User: I want to learn what makes a binder better against an OsmC family peroxiredoxin from Thermoprotei. The target sequence, possibly one domain of the protein, is: MKLTEIKIPLTHVEGESDSFGKAKITAGQSVFYVKENIMSSAKPGYPSPLEAFLSGLVGCEIIMFQMFASQLDLLGKFSMKVEADGEFEMGEGLKKLNIKYIFRGLSLDEARALLEMVKQSCPVYSTIKKSGVVIEESLVVE
The starting binder is: NSFVRTAARIARKFRRNVEEAADRIARGDDTPETRAELRSRIAEYRVGLKVLAGARREDRAARRRRN

Predicted starting complex, target first:
């Protein structure tokens, strides 16, 4: 969101590790773990670092959409799902990003307009877009 | 164009939301929290206007391609 009247606090995270392939992340008052899953066959309940990266985008877009929708008295009157698939390459980073937005309870024009507001306001989306990655988006209203 | 009309309707709602928050302060409910709400609503309105402007440009471009 590029708005001079709104100030986003400094964002801080810390990481530490006491075991190979796993890191403890402290984000504000929250703790979660990430685990390497390229070299390991085990799939415990921890996301990979790349999944955690994409989850920040998905979470930001959902929460910002809810903020705009609440101003239209739409909160609780629709459902939203966001799916993101990232094609990463070692050293090159994120090469391609596919985002699918799925709504129920909104018209196509409503979902499209609110989503455009989110994309213009979301700092995570803006950062990824500035990188020059190819972003492909689809919007479905069921 | 239905998308332009929808974007315009949303922008008008956001404008009314700004007016409501400003009126609240003008009536004496003036706290850090109510001022923060007003700033937030102004920010949302500005984004709504930007989306509306984009919708109008897209509509003009589409009409030119048909001619």
């Amino acid at each position: 969101m590029k708005l001079t009247e709104i100030k986003i606090p400094l964002t801080h995270v810390e990481g530490e590790s006491d075991s190979f392939g796993k890191a403890k992340i402290t984000a504000g008052q929250s703790v979660f773990y990430v685990k390497e899953n390229i070299m390991s066959s085990a799939k415990p309940g921890y996301p990979s670092p790349l999944e955690a990266f994409l989850s920040g985008l998905v979470g930001c877009e959902i929460i910002m959409f809810q903020m705009f929708a609440s101003q239209l008295d739409l909160l609780g009157k629709f459902s939203m799902k966001v799916e993101a698939d990232g094609e990463f390459e070692m050293g090159e980073g994120l090469k391609k990003l596919n985002i699918k937005y799925i709504f129920r309870g909104l018209s196509l024009d409503e979902a499209r307009a609110l989503l455009e507001m989110v994309k213009q306001s979301c700092p995570v989306y803006s950062t990824i877009k500035k990188s020059g990655v190819v972003i492909e988006e689809s919007l479905v209203v069921e | 164009n239905s998308f332009v009309r929808t974007a315009a309707r949303i922008a008008r709602k956001f404008r009314r939301n700004v007016e409501e928050a400003a009126d609240r302060i003008a009536r004496g409910d003036d706290t850090p929290e109510t001022r923060a709400e007003l700033r937030s609503r102004i920010a949302e309105y500005r984004v709504g206007l930007k989306v509306l402007a984009g919708a109008r440009r897209e509509d003009r471009a589409a009409r030119r391609r048909r001619n």
How does it sit?

Expert: Everything here, structures and binding outcomes alike, comes from a structure prediction model, not from an experiment. In the model, two binder helices lie against the target. On helix 1, F3 packs on the target's D109, R112 and A113, R9 forms a salt bridge with E110, and I10, K13 and F14 cover L72. On helix 2, V47 and V51 pack on M117, R46 pairs with E5, and E58 pairs with R112. Each step below makes a change to the best design so far, and a change is kept only if it is predicted to improve binding.

User: First step: F3D+V51E. What does it do to the interaction with the target?

Expert: It is predicted to loosen it badly, so the starting design stays. F3 packs on D109, R112 and A113, and V51 on E116 and M117. With both changed, the model offers no pose worth trusting. A likely reason is that two greasy contacts become acids beside target acids, D109 and E116. The pair was tested together, so neither change can be blamed alone.

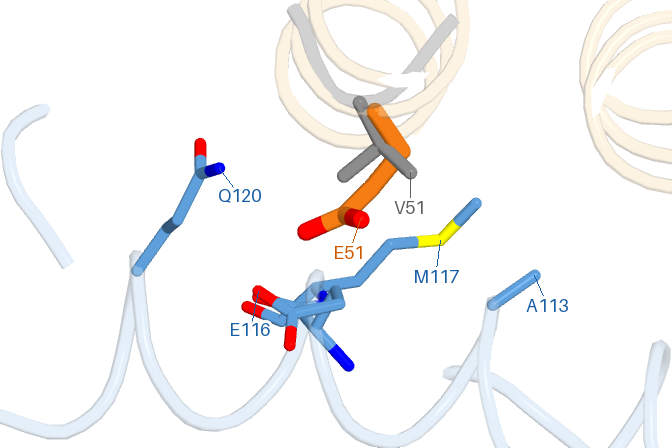
V51E, with the old side chain in gray, the new one in orange and target residues A113, E116, M117 and Q120 in blue. The close-ups each come from a single predicted structure, whose polar contacts are dashed; the text follows the consensus of the predictions, so the two can differ.

User: I only have budget for variants that improve binding. Does F3R+R41Y+V51I qualify?

Expert: It doesn't; predicted binding drops sharply, and the starting design stays. F3 and V51 lose their reliable contacts, while R41 had only grazed Q71. Arginine lacks phenylalanine's aromatic ring, which may matter at position 3, but three changes at once leave the cause open.

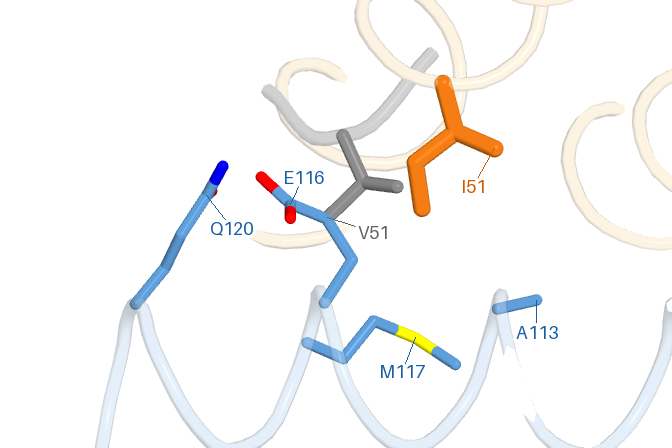
V51I beside target residues A113, E116, M117 and Q120.

User: Would F3R+R41A+E58L hurt how this binder sticks to the target?

Expert: Yes, it's predicted to hurt, though less drastically, and the starting design stays. Before the change, F3 packs on D109, R112 and A113, and E58 holds R112 by a salt bridge. Leucine has no charge to offer R112, which may be part of the cost. The contacts of the new version can't be read with confidence, and the three changes can't be separated.

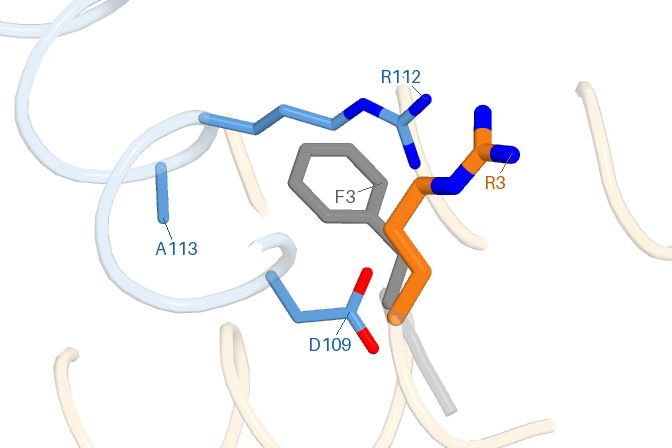
F3R beside target residues D109, R112 and A113.

User: What does S40R do to the strength of the complex?

Expert: Nothing notable is predicted, so it isn't carried forward. S40, on helix 2, has no steady contact with the target, and neither does R40. The pose shifts somewhat, but a side chain that touches little probably has little to gain or lose.

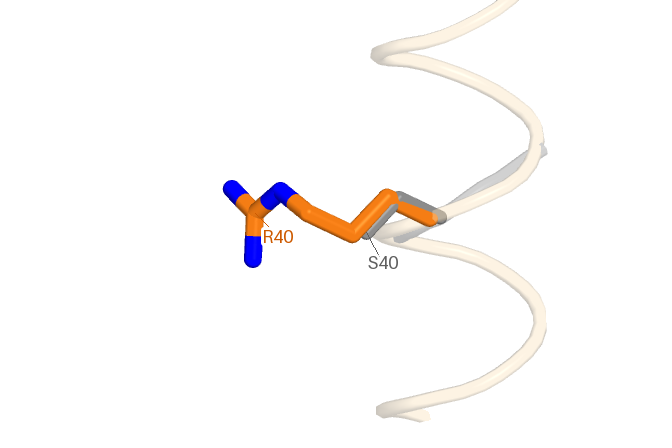
S40R, with no target residue close enough to be drawn.

User: Would R46I tighten or loosen the grip on the target?

Expert: Neither, by the prediction; the starting design stays. R46 forms a salt bridge with the target's E5, and I46 has no steady contact in a slightly shifted pose. Losing the bridge at no visible cost suggests that it adds little here.

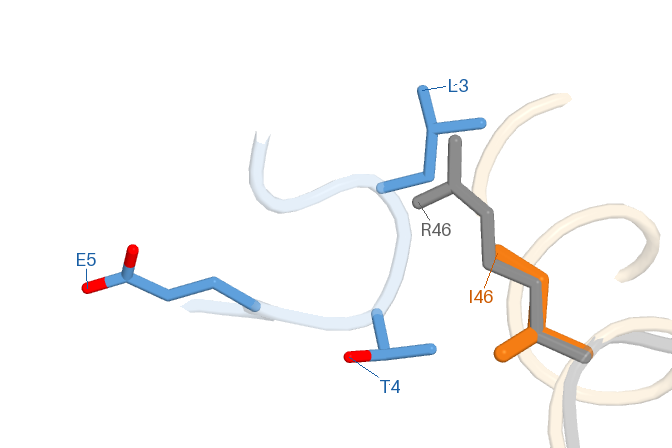
R46I beside target residues L3, T4 and E5.

User: What does F14K+R39K+E44D do to the interaction with the target?

Expert: It is expected to loosen it severely, and the starting design stays. F14 packs on Q71, L72 and M117, E44 packs on Q71, and R39 has no steady contact. The model no longer settles on a clear pose. Putting a charged lysine against L72 and M117 is a plausible problem, but the step doesn't isolate it.

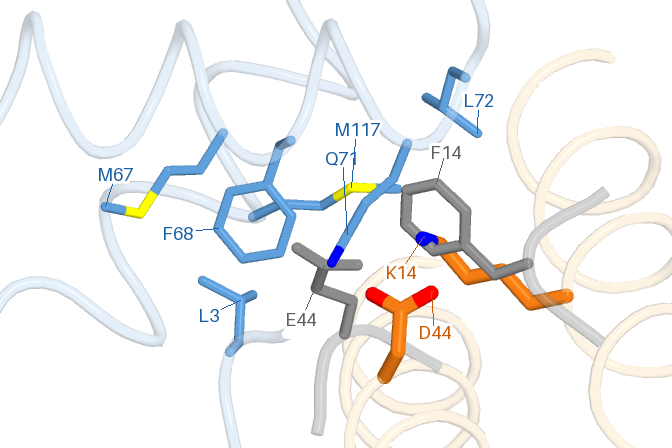
F14K and E44D near target residues L3, M67, F68, Q71, L72 and M117.

User: I can only afford variants that improve binding. Does F3Y qualify?

Expert: It qualifies; predicted binding goes up, and Y3 is carried forward. Y3 packs on the same D109, R112 and A113 as F3 did, and V51 now also reaches A113. Tyrosine keeps the aromatic ring and adds a polar hydroxyl, which may suit a patch that mixes charged residues with an alanine.

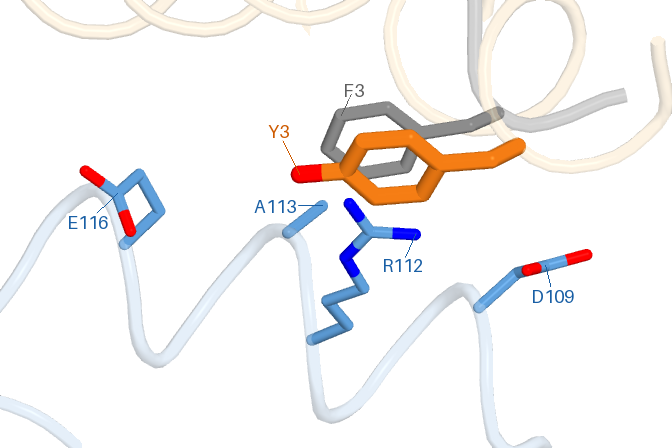
F3Y beside target residues D109, R112, A113 and E116.

User: Would E37R hurt how the binder sticks?

Expert: Yes, the model expects it to hurt a great deal, so the Y3 design stays. E37, on helix 2, forms a salt bridge with the target's K2, although the target's E5 is also close. Arginine would set positive against positive at K2, a likely reason for the loss. No dependable contacts are predicted for R37.

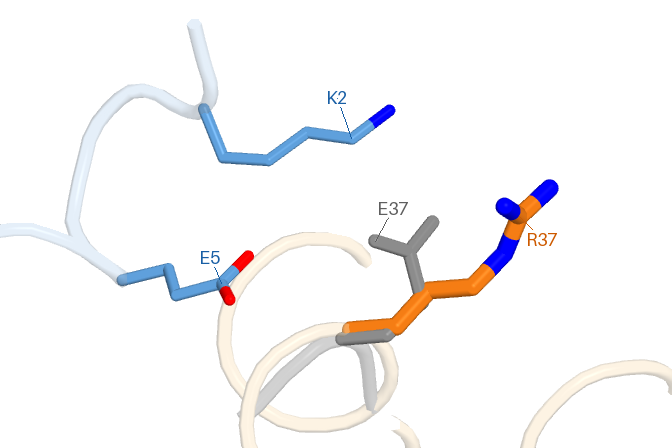
E37R beside target residues K2 and E5.

User: What does V51L do to the strength of the complex?

Expert: It is predicted to weaken it greatly, and V51 stays. V51 packs on A113, E116 and M117; for L51 the model gives no reliable placement. This change was made alone, so the loss belongs to it. Leucine is just as greasy but larger, so space may be tight here.

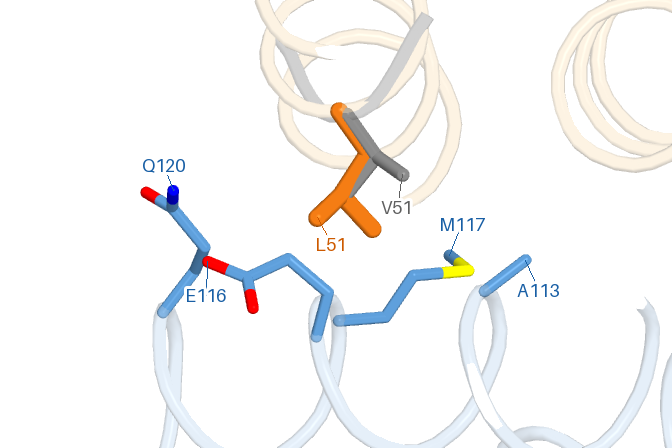
V51L beside target residues A113, E116, M117 and Q120.

User: Would E58Q tighten or loosen the grip?

Expert: Loosen it, by the prediction, so E58 stays. E58 forms a salt bridge with R112. Glutamine is nearly the same size but uncharged, so the missing charge is the likely cause, though the new contacts are uncertain.

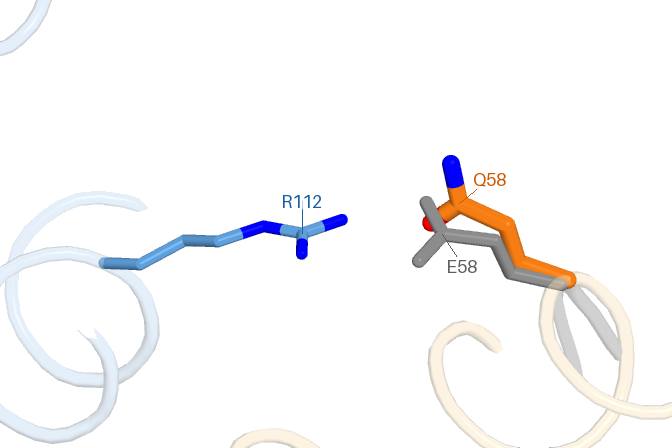
E58Q beside target residue R112.

User: What does F14L+K50R do to the interaction with the target?

Expert: It is predicted to tighten it, and both changes are carried forward. L14 keeps its packing on L72 and M117 but gives up F68 and Q71. On helix 2, K50 only grazed Q120, whereas R50 hydrogen-bonds to it, and A43 now packs on I6. A smaller greasy side chain may be enough at position 14, but the two changes share the credit.

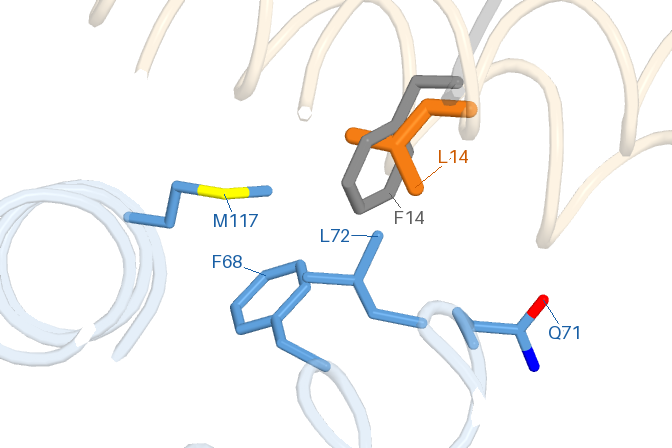
F14L beside target residues F68, Q71, L72 and M117.

User: My budget covers improvements only. Does R9H+N17S+R46I qualify?

Expert: It doesn't; predicted binding falls steeply, and the best design so far is unchanged. R9 has a salt bridge with E110, N17 hydrogen-bonds to the backbone of Q71, and R46 only brushes L3. None of the replacements has a trustworthy contact. R46I was neutral alone in an earlier design, so R9H or N17S may matter more, but that is a guess.

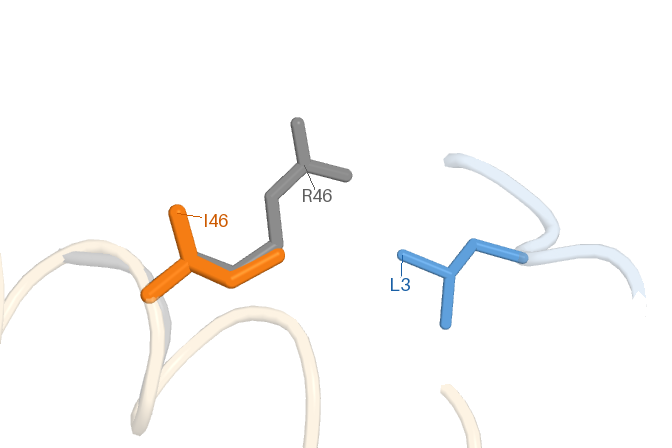
R46I beside target residue L3.

User: Would L38H hurt how the binder sticks?

Expert: No, likely no real effect is the prediction, and L38 stays. L38, on helix 2, packs on the target's M1, and H38 makes no steady contact. Evidently this one greasy contact counts for little in the model.

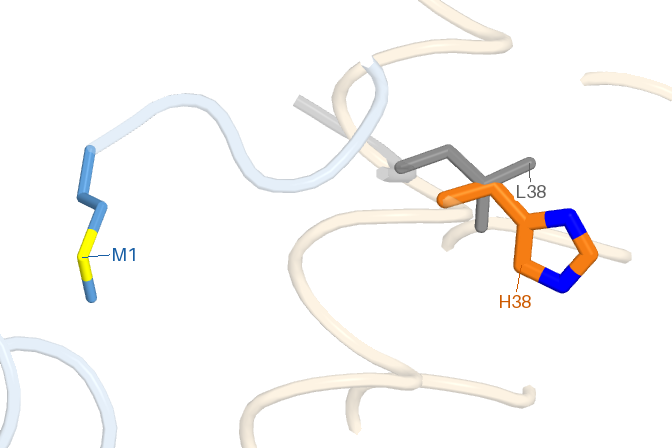
L38H beside target residue M1.

User: What does A43F do to the strength of the complex?

Expert: It strengthens it, by the prediction, and F43 is carried forward. A43 packs on I6; F43 covers both I6 and S121. Elsewhere, N17 and R41 gain hydrogen bonds to Q71 and R39 packs on L3, while L14 loses M117. The larger greasy surface against I6 is the likely benefit.

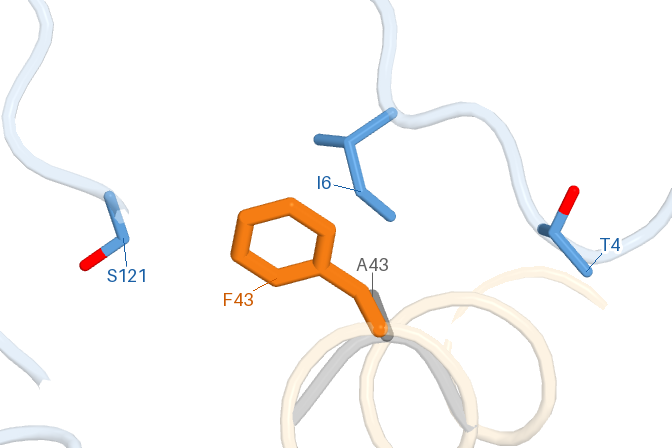
A43F beside target residues T4, I6 and S121.

User: Would L14F+E58F tighten or loosen the grip?

Expert: Loosen it, and by a wide margin in the prediction, so L14 and E58 stay. F14 actually touches more, packing on Q71, L72 and M117 where L14 had only L72. But F58 has no steady contact, so the salt bridge with R112 is gone, as are the hydrogen bonds from N17 and R41 to Q71. Losing the charge at 58 is the likelier culprit, though the pair was not split.

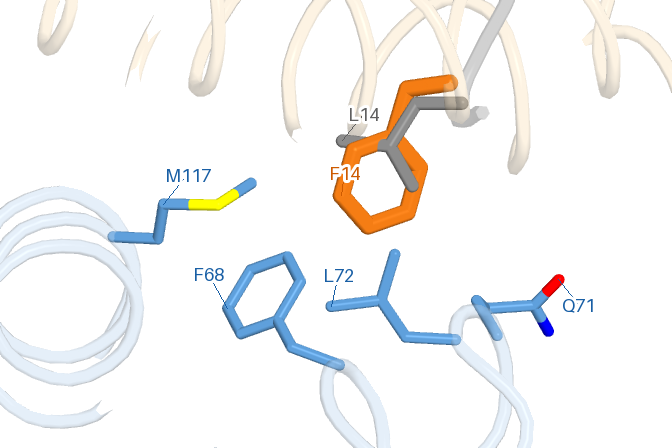
L14F beside target residues F68, Q71, L72 and M117.

User: What does S40L+R46Q+G48A do to the interaction with the target?

Expert: It is predicted to tighten it, and all three changes are carried forward. Q46 packs on M1, L3 and T4 and hydrogen-bonds to T4, including its backbone; R46 had met only T4. A48 packs on M117, which G48 merely grazed, and L40 still just skims I6 and M67. F43 and V47 also gain L3, while R41 lets go of Q71. The added contact near L3 and T4 may help, but the credit is shared.

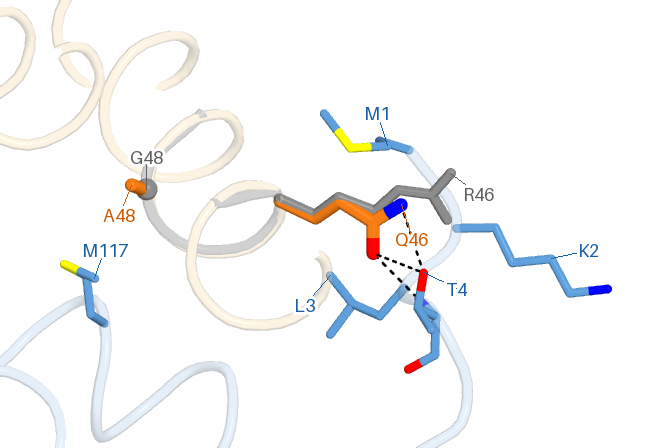
R46Q and G48A near target residues M1, K2, L3, T4 and M117.

User: Does Y3N+L40F+I42V qualify, if I'm paying only for better binding?

Expert: It doesn't; predicted binding falls far, and the best design so far stands. N3 barely meets D109 and R112, where Y3 packed on both and on A113. F40 packs more firmly on I6 and M67, and V42 grazes T4 just as I42 did. E58 also loses its salt bridge with R112. Losing the aromatic ring at position 3 is a reasonable suspect, not a proven one.

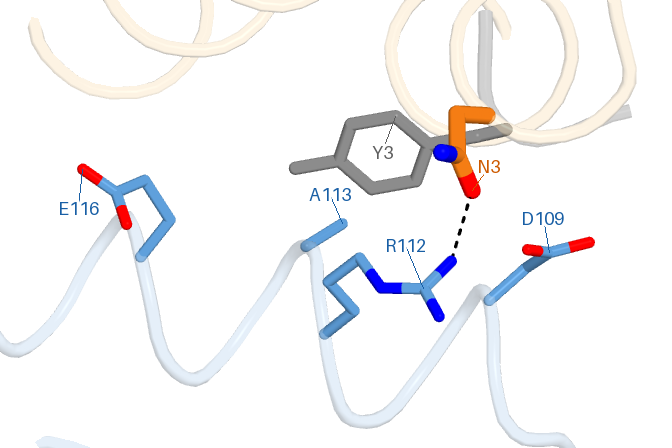
Y3N beside target residues D109, R112, A113 and E116.

User: Would R50K hurt how the binder sticks?

Expert: No, little real effect is predicted, and R50 stays. R50 packs on L3 and hydrogen-bonds to the backbone of M1. K50 packs on M1 and L3 and hydrogen-bonds to Q120. Both side chains are long and positively charged, which probably explains why they are interchangeable here.

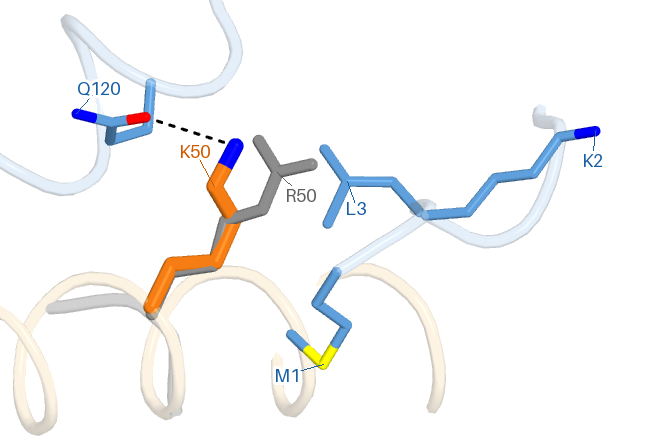
R50K beside target residues M1, K2, L3 and Q120.

User: What does L40E do to the strength of the complex?

Expert: It is predicted to strengthen it, and E40 is carried forward. The contacts don't really explain why: E40 only skims I6, and L40 did little more. Meanwhile R41 regains its hydrogen bond and packing on Q71, and I10 loses M117.

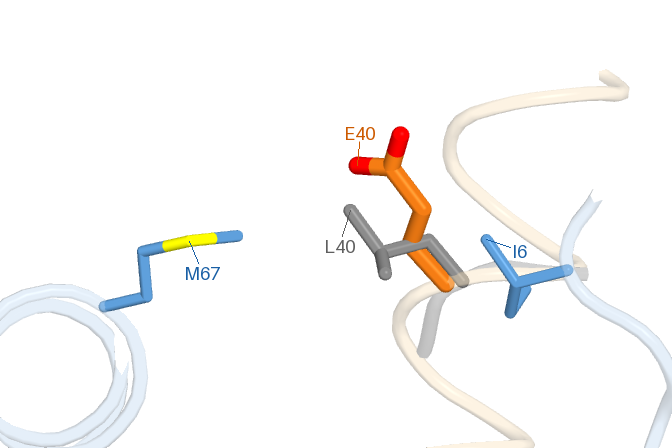
L40E beside target residues I6 and M67.

User: So which design is the overall best?

Expert: This last one, which carries F3Y, F14L, S40E, A43F, R46Q, G48A and K50R and is predicted to bind far better than the start. Whether it binds in reality is unknown.
Final design: NSYVRTAARIARKLRRNVEEAADRIARGDDTPETRAELRERIFEYQVALRVLAGARREDRAARRRRN

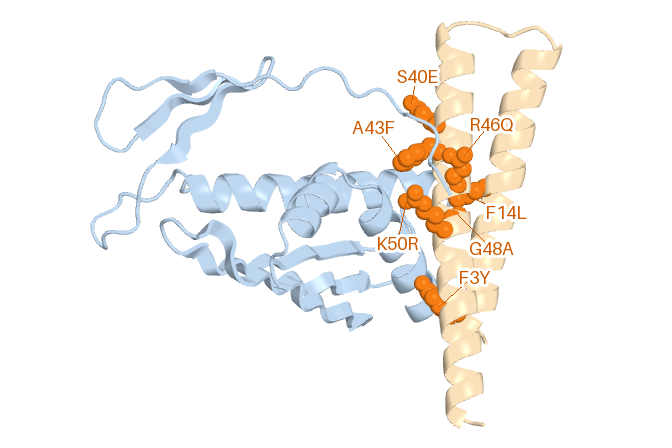
The whole final complex, with the target in pale blue, the binder in pale orange and the side chains that differ from the start as orange spheres.

User: What does this target want from a binder?

Expert: The predictions favor an aromatic side chain at position 3, against D109, R112 and A113, with tyrosine ahead of phenylalanine. They favor valine at 51, facing A113, E116 and M117: leucine alone fared far worse, and isoleucine and glutamate did badly in combinations. Position 58 needs a negative charge for R112, since even glutamine costs binding. Position 37 should not become arginine, near K2.

Position 14 should stay greasy against L72. Leucine sits in the best design, but its advantage over phenylalanine was never isolated. Position 43 favors a large aromatic over I6 and S121. Glutamine at 46 and alanine at 48 came in with a winning group, so their separate worth is unclear. R9, paired with E110, and N17, bonded to Q71, look worth keeping, though they were only changed together.

Other places are forgiving: arginine and lysine are equivalent at 50, and histidine is tolerated at 38. At 40, glutamate beats leucine for reasons the contacts don't show. Above all, avoid putting acids beside D109 and E116, or giving up the charge that meets R112.